Interviewer: The target is a response regulator receiver protein from Nitratidesulfovibrio: MRALIVEDDALSARVLHLTLNTHFDTVCTDDAERSFSAYMQALDGDAPFDVVLLDLMLPGESGLTVLERIRTVETERGLTRVPVLVTTAVTDINIALRAFEQGHIAAYLVKPLDFDRLLAELRTLGLIQAA

The starting design is a 76-residue minibinder: SLERLERFDRRLEELERRARAAGAEEVEDVARALRRKVRRAARWVRDLGIESLAVYIETRNSIRVLTAAVERAERQ

How does it sit?

Designer: Every structure and binding outcome here is a computed prediction, not a measurement. The binder's second helix lays Glu26, Val30, Leu34 and Lys37 along a target helix bearing Leu11, Arg14, His17 and Leu18. Its third helix, from Ile57 to Arg72, covers the target's Val15, Thr19, Thr22 and the stretch from Pro112 to Asp116.

Interviewer: Binder Glu26 hydrogen-bonds to target His17 and rests against Leu18. What does Glu26→Arg do?

Designer: Predicted affinity decreases sharply, and no reliable pose emerges. Reversing the charge probably costs the His17 bond and puts a positive group near the target's Arg14.

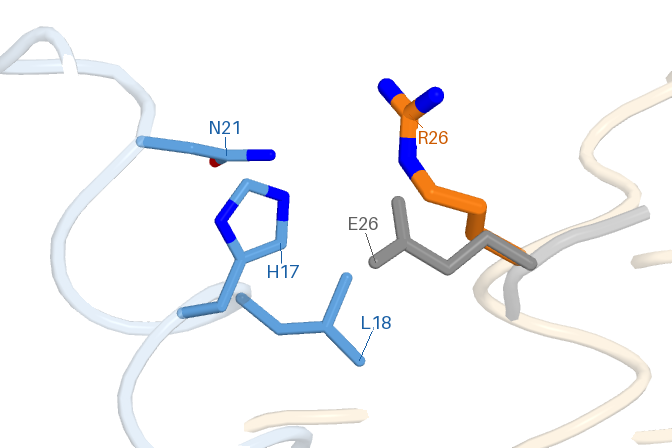
Glu26→Arg near target His17, Leu18 and Asn21, with the old side chain gray, the new one orange and target residues blue. Only one of the repeated predictions is pictured each time, with dashes for its possible hydrogen bonds; the text goes by what most predictions agree on, which may be fewer bonds.

Interviewer: And Ala54→Glu, where the third-helix alanine only grazes target Pro112?

Designer: Predicted affinity is essentially unchanged. The glutamate leans on Pro112, but that apparently adds little, so the baseline keeps alanine.

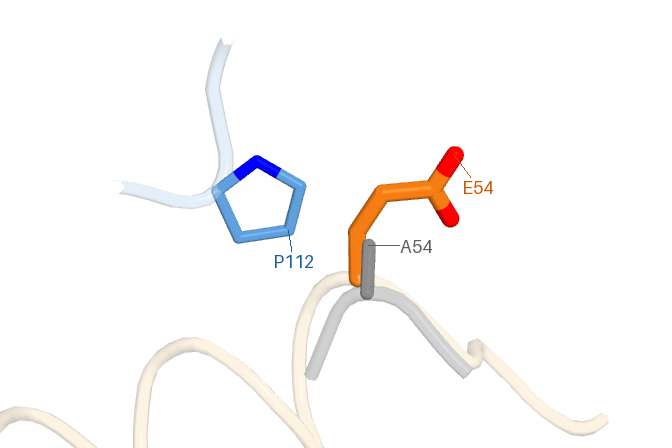
Ala54→Glu beside target Pro112.

Interviewer: What about Tyr56→Ile + Thr59→Ala? Neither third-helix residue has a lasting target contact.

Designer: This design is predicted to bind better and becomes the baseline. The new residues also stay off the target, so contacts don't explain it. The pair may steady the binder's own helix.

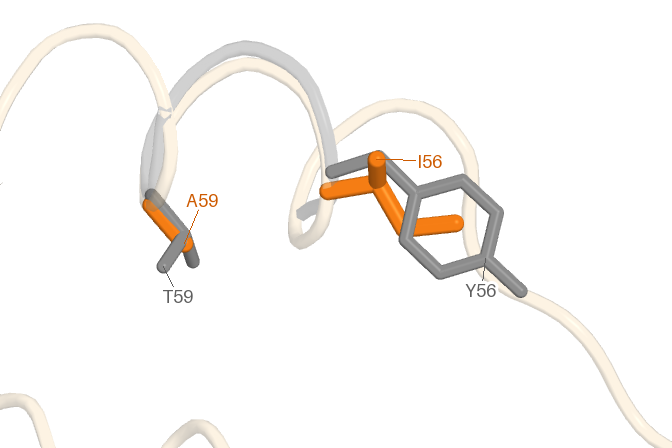
Tyr56→Ile + Thr59→Ala, with no target residue close enough to draw.

Interviewer: Take Glu26→Asn + Ala33→Ser. The glutamate bonds to target His17, and the second-helix alanine brushes target Leu11.

Designer: Predicted affinity decreases. Asn26 merely skims the target's Arg14, His17 and Leu18, while Ser33 skims Leu11 and Arg14. Losing the hydrogen bond is a plausible cause, though serine may contribute.

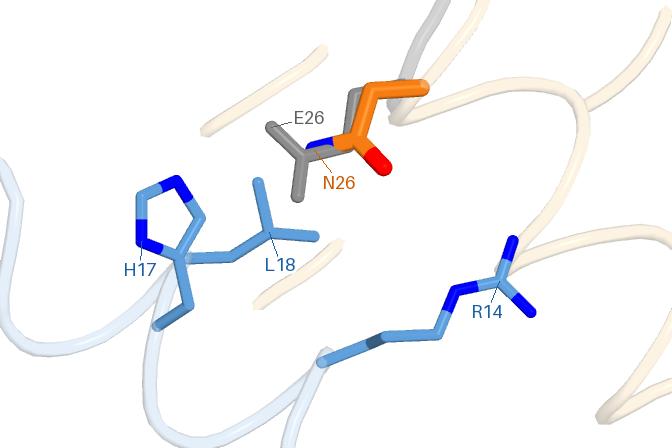
Glu26→Asn near target Arg14, His17 and Leu18.

Interviewer: Binder Val30 sits against target Arg14 and Leu18, and Ala33 is at the edge of Leu11. How does Val30→Glu + Ala33→Arg fare?

Designer: It is predicted to bind much worse, with no dependable placement. Both mutations bring larger, charged groups to a mostly nonpolar patch, and either could be responsible.

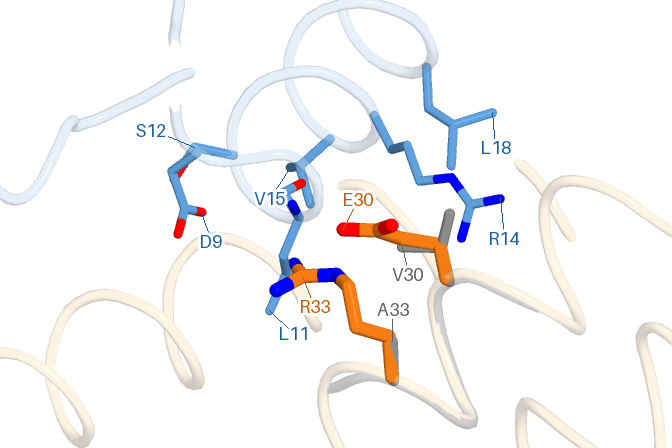
Val30→Glu + Ala33→Arg laid onto the earlier pose, near target Leu11, Arg14, Val15 and Leu18.

Interviewer: What happens with Leu34→Arg, where the binder's leucine meets target Leu11?

Designer: Predicted affinity decreases steeply, and the docking becomes uncertain. Arginine probably cannot replace a leucine-to-leucine contact without burying its charge.

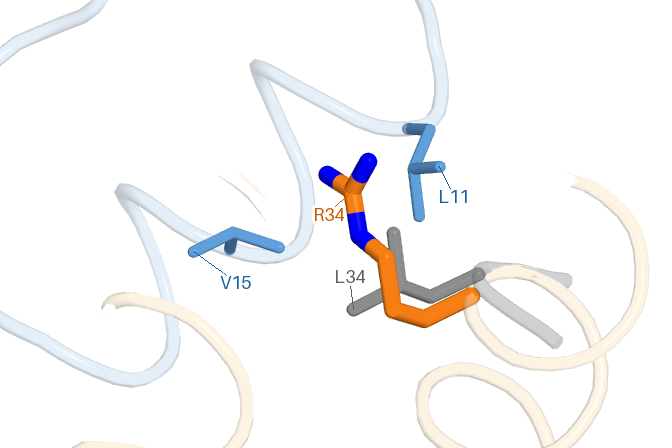
Leu34→Arg near target Leu11 and Val15.

Interviewer: Binder Leu66, on the third helix, hardly reaches target Leu18. What about Leu66→Asn?

Designer: The design is predicted to bind far worse and has no convincing pose. So faint a contact can't account for that. Leucine may support the binder's own core, where a polar amide would fit poorly.

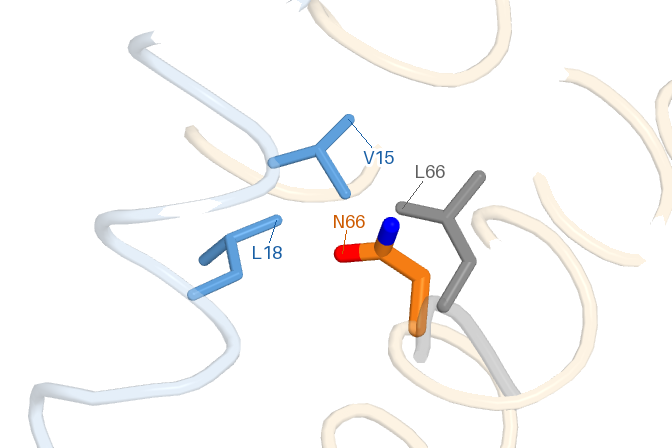
Leu66→Asn laid onto the earlier pose, near target Val15 and Leu18.

Interviewer: Consider Ser62→Asp + Arg64→Gln. The serine lies against target Val15, and the arginine forms a salt bridge with target Asp116.

Designer: There is a large decrease in predicted affinity. Asp62 still meets Val15, but Gln64 holds no steady contact. A charge against a nonpolar surface and a missing salt bridge could both hurt, even though binder Glu58 no longer sits near the like-charged target Asp9.

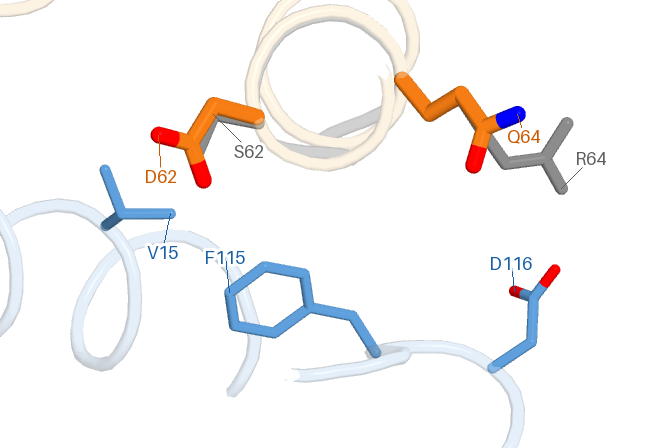
Ser62→Asp + Arg64→Gln with target Val15, Phe115 and Asp116.

Interviewer: And Ala33→Tyr + Arg72→His? Ala33 grazes target Leu11, while Arg72 lies on Thr22 and hydrogen-bonds to the backbone of Leu18.

Designer: Predicted affinity decreases greatly, leaving no trustworthy pose. Tyrosine may crowd the interface, or histidine may fall short of arginine's reach.

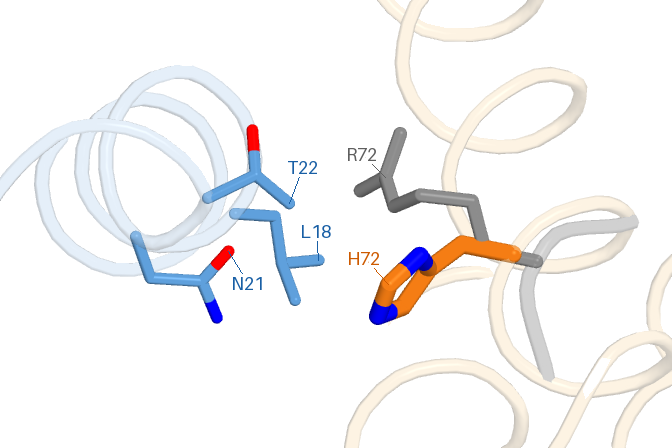
Arg72→His near target Leu18, Asn21 and Thr22.

Interviewer: Glu26→Gln + Asp29→Asn swaps two second-helix acids for amides. Glu26 contacts target His17 and Leu18, and Asp29 just reaches Arg14. What follows?

Designer: It is predicted to bind much worse. Gln26 keeps the His17 bond but leaves Leu18, and Asn29 still brushes Arg14. That suggests negative charge matters here beyond hydrogen bonding, though the two mutations can't be separated.

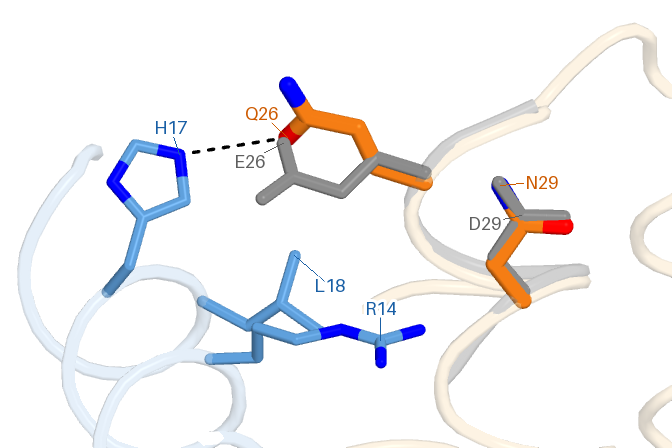
Glu26→Gln + Asp29→Asn with target Arg14, His17 and Leu18.

Interviewer: What about Ala33→Pro alone, at that light contact with target Leu11?

Designer: Predicted affinity decreases markedly. Proline still grazes Leu11, binder Val30 now meets it too, and Asp29 gains a backbone hydrogen bond with target Arg14. Those contacts don't explain the loss, but proline lacks the backbone hydrogen a helix needs and likely distorts this one.

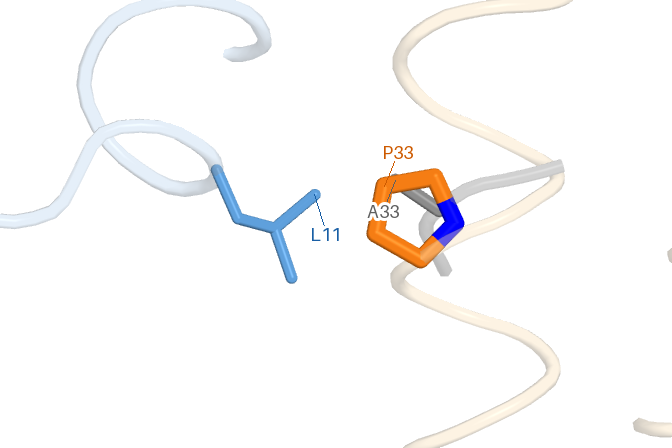
Ala33→Pro beside target Leu11.

Interviewer: How does Ser62→Ile do, replacing the serine against target Val15?

Designer: Predicted affinity increases greatly, and this becomes the baseline. Ile62 reaches the target's Leu11, Val15 and Phe115, apparently filling a hydrophobic hollow that serine leaves open. Elsewhere, binder Asp29 gains a salt bridge with Arg14, Glu58 moves clear of Asp9, and Leu34 comes off Leu11.

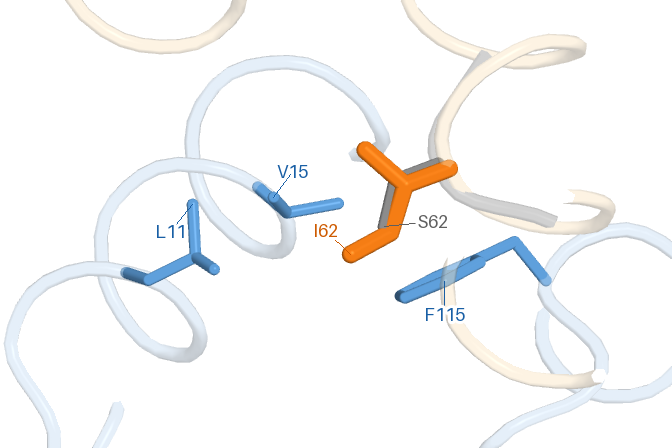
Ser62→Ile among target Leu11, Val15 and Phe115.

Interviewer: Binder Glu58 rests on target Pro112, and Val65 on Val15, Leu18 and Phe115. What does Glu58→Leu + Val65→Leu give?

Designer: A design predicted to bind far worse. Leu58 stays on Pro112, while Leu65 trades Val15 for Thr19. Binder Arg72 loses Thr22, although Glu26 gains a hydrogen bond to Asn21 and Arg64 a salt bridge to Asp114. The bulkier Leu65 may shift the helix, but losing Glu58 could matter too.

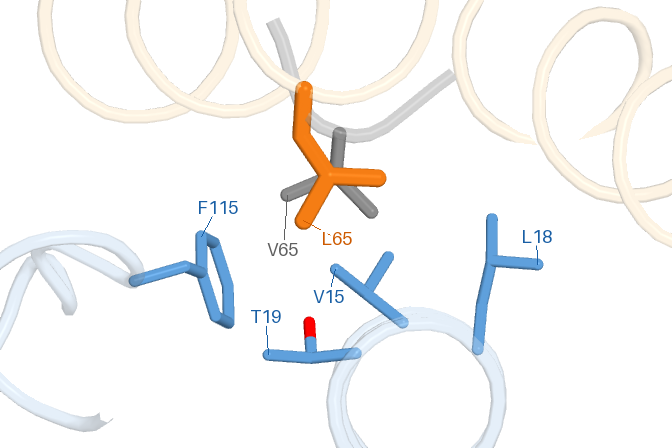
Val65→Leu with target Val15, Leu18, Thr19 and Phe115.

Interviewer: Glu26→Asp + Glu58→Asp shortens the binder acids that meet target His17 and Leu18, and Pro112, respectively. What then?

Designer: Predicted affinity decreases. Asp58 keeps Pro112, but Asp26 loses the hydrogen bond and only skims His17 and Leu18. Charge without reach seems insufficient, at one position or both.

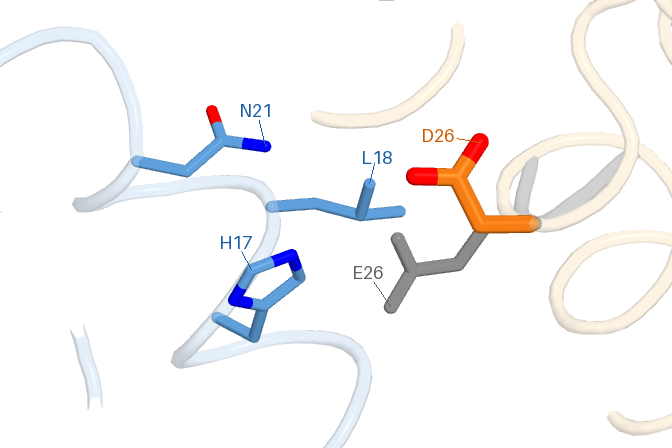
Glu26→Asp near target His17, Leu18 and Asn21.

Interviewer: And Glu26→Ile + Ile62→Leu? Glu26 bonds to target His17, and Ile62 nestles among Leu11, Val15 and Phe115.

Designer: It is predicted to bind much worse, without a credible pose. Isoleucine's side chain cannot hydrogen-bond to His17, and leucine branches differently at 62. With both changed, leucine's own suitability remains open.

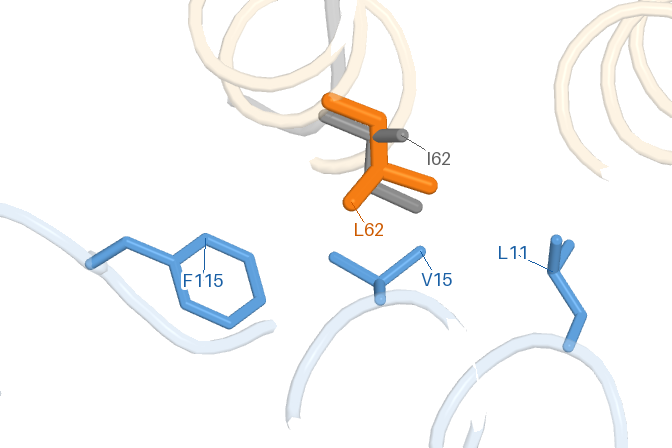
Ile62→Leu near target Leu11, Val15 and Phe115.

Interviewer: What about Trp44→Arg + Leu66→Ile? The second-helix tryptophan makes no steady target contact, and Leu66 grazes target Leu18.

Designer: Predicted affinity increases, making this the baseline. Neither new residue stays in touch with the target, so the interface offers no explanation. Arginine may suit the binder's surface, while isoleucine keeps position 66 hydrophobic.

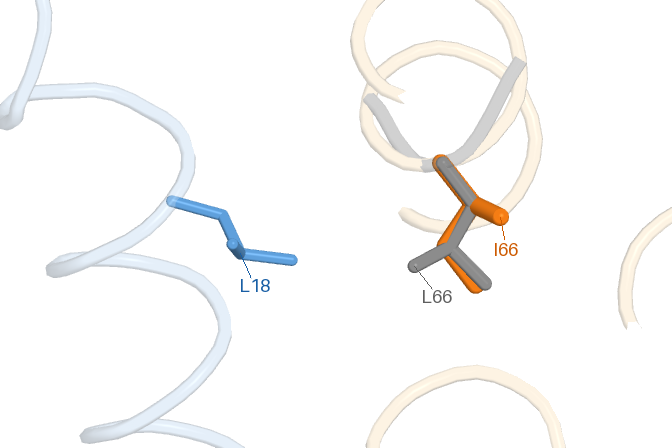
Leu66→Ile near target Leu18.

Interviewer: Binder Ala54 brushes target Pro112, and Glu58 lies against it. How does Ala54→Val + Glu58→Ile fare?

Designer: Predicted affinity decreases substantially. The Pro112 contacts are much the same, so they don't explain it. Both new residues branch close to the backbone, which may strain the helix, and Glu58's polar tip is gone.

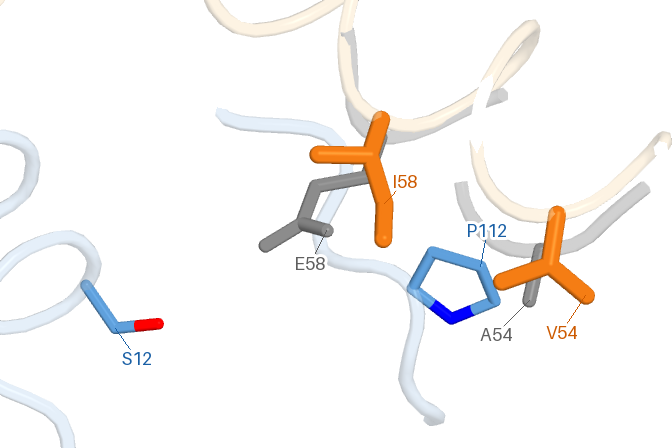
Ala54→Val + Glu58→Ile near target Ser12 and Pro112.

Interviewer: Take Asp29→Asn + Glu58→Asp, with Asp29 now lightly touching target Arg14 and Glu58 on Pro112.

Designer: This design is predicted to bind worse. Asn29 drifts from Arg14, while Asp58 stays on Pro112. Weaker attraction to the arginine could be the reason, as could aspartate's poorer fit in a helix.

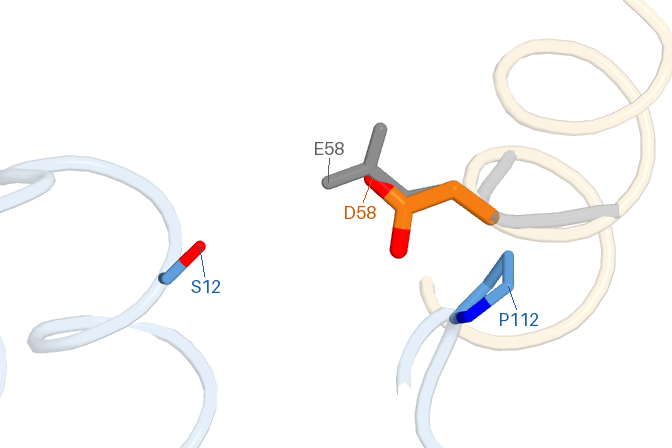
Glu58→Asp near target Ser12 and Pro112.

Interviewer: Binder Asn61 hydrogen-bonds to the backbone of target Leu113 and lies against Phe115. What does Asn61→Gln do?

Designer: Predicted affinity decreases. Glutamine keeps Phe115 but loses the hydrogen bond, probably because the extra carbon carries its amide out of position.

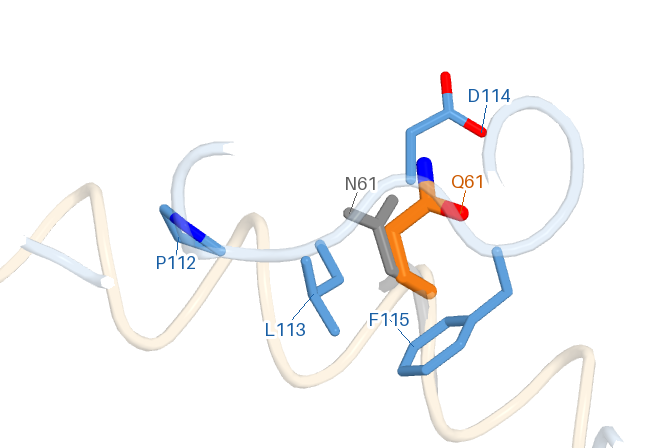
Asn61→Gln beside target Pro112, Leu113, Asp114 and Phe115.

Interviewer: Which design is best overall?

Designer: The one carrying Trp44→Arg + Tyr56→Ile + Thr59→Ala + Ser62→Ile + Leu66→Ile. It is predicted to bind far better than the start, with a confidently modelled interface.

Its sequence is: SLERLERFDRRLEELERRARAAGAEEVEDVARALRRKVRRAARRVRDLGIESLAVIIEARNIIRVITAAVERAERQ

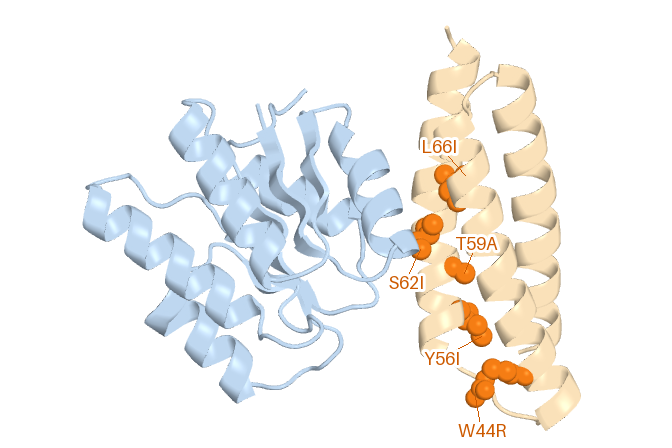
The whole final complex, with the target pale blue, the binder pale orange and side chains that differ from the start as orange spheres.

Interviewer: So what does this target want from a binder?

Designer: The predictions favor a snug hydrophobic center. Binder Ile62 and Val65 cover target Val15 and Phe115, with Ile62 the clearest single gain, while Val27 and Val30 cover Leu18. Ile57 and Glu58 rest on Pro112.

Around that, they favor polar side chains of the right length and charge: Glu26 for target His17, Asn61 for the Leu113 backbone, Arg64 for Asp116 and Arg72 for Thr22. Every design that replaces Glu26 or Glu58, or neutralizes Asp29 near target Arg14, is predicted to bind worse, though most carry a second mutation.

They argue against arginine at binder position 34, proline at 33 and a polar residue at 66, and less certainly against charge at 30 or 62 and extra bulk at 33 or 65.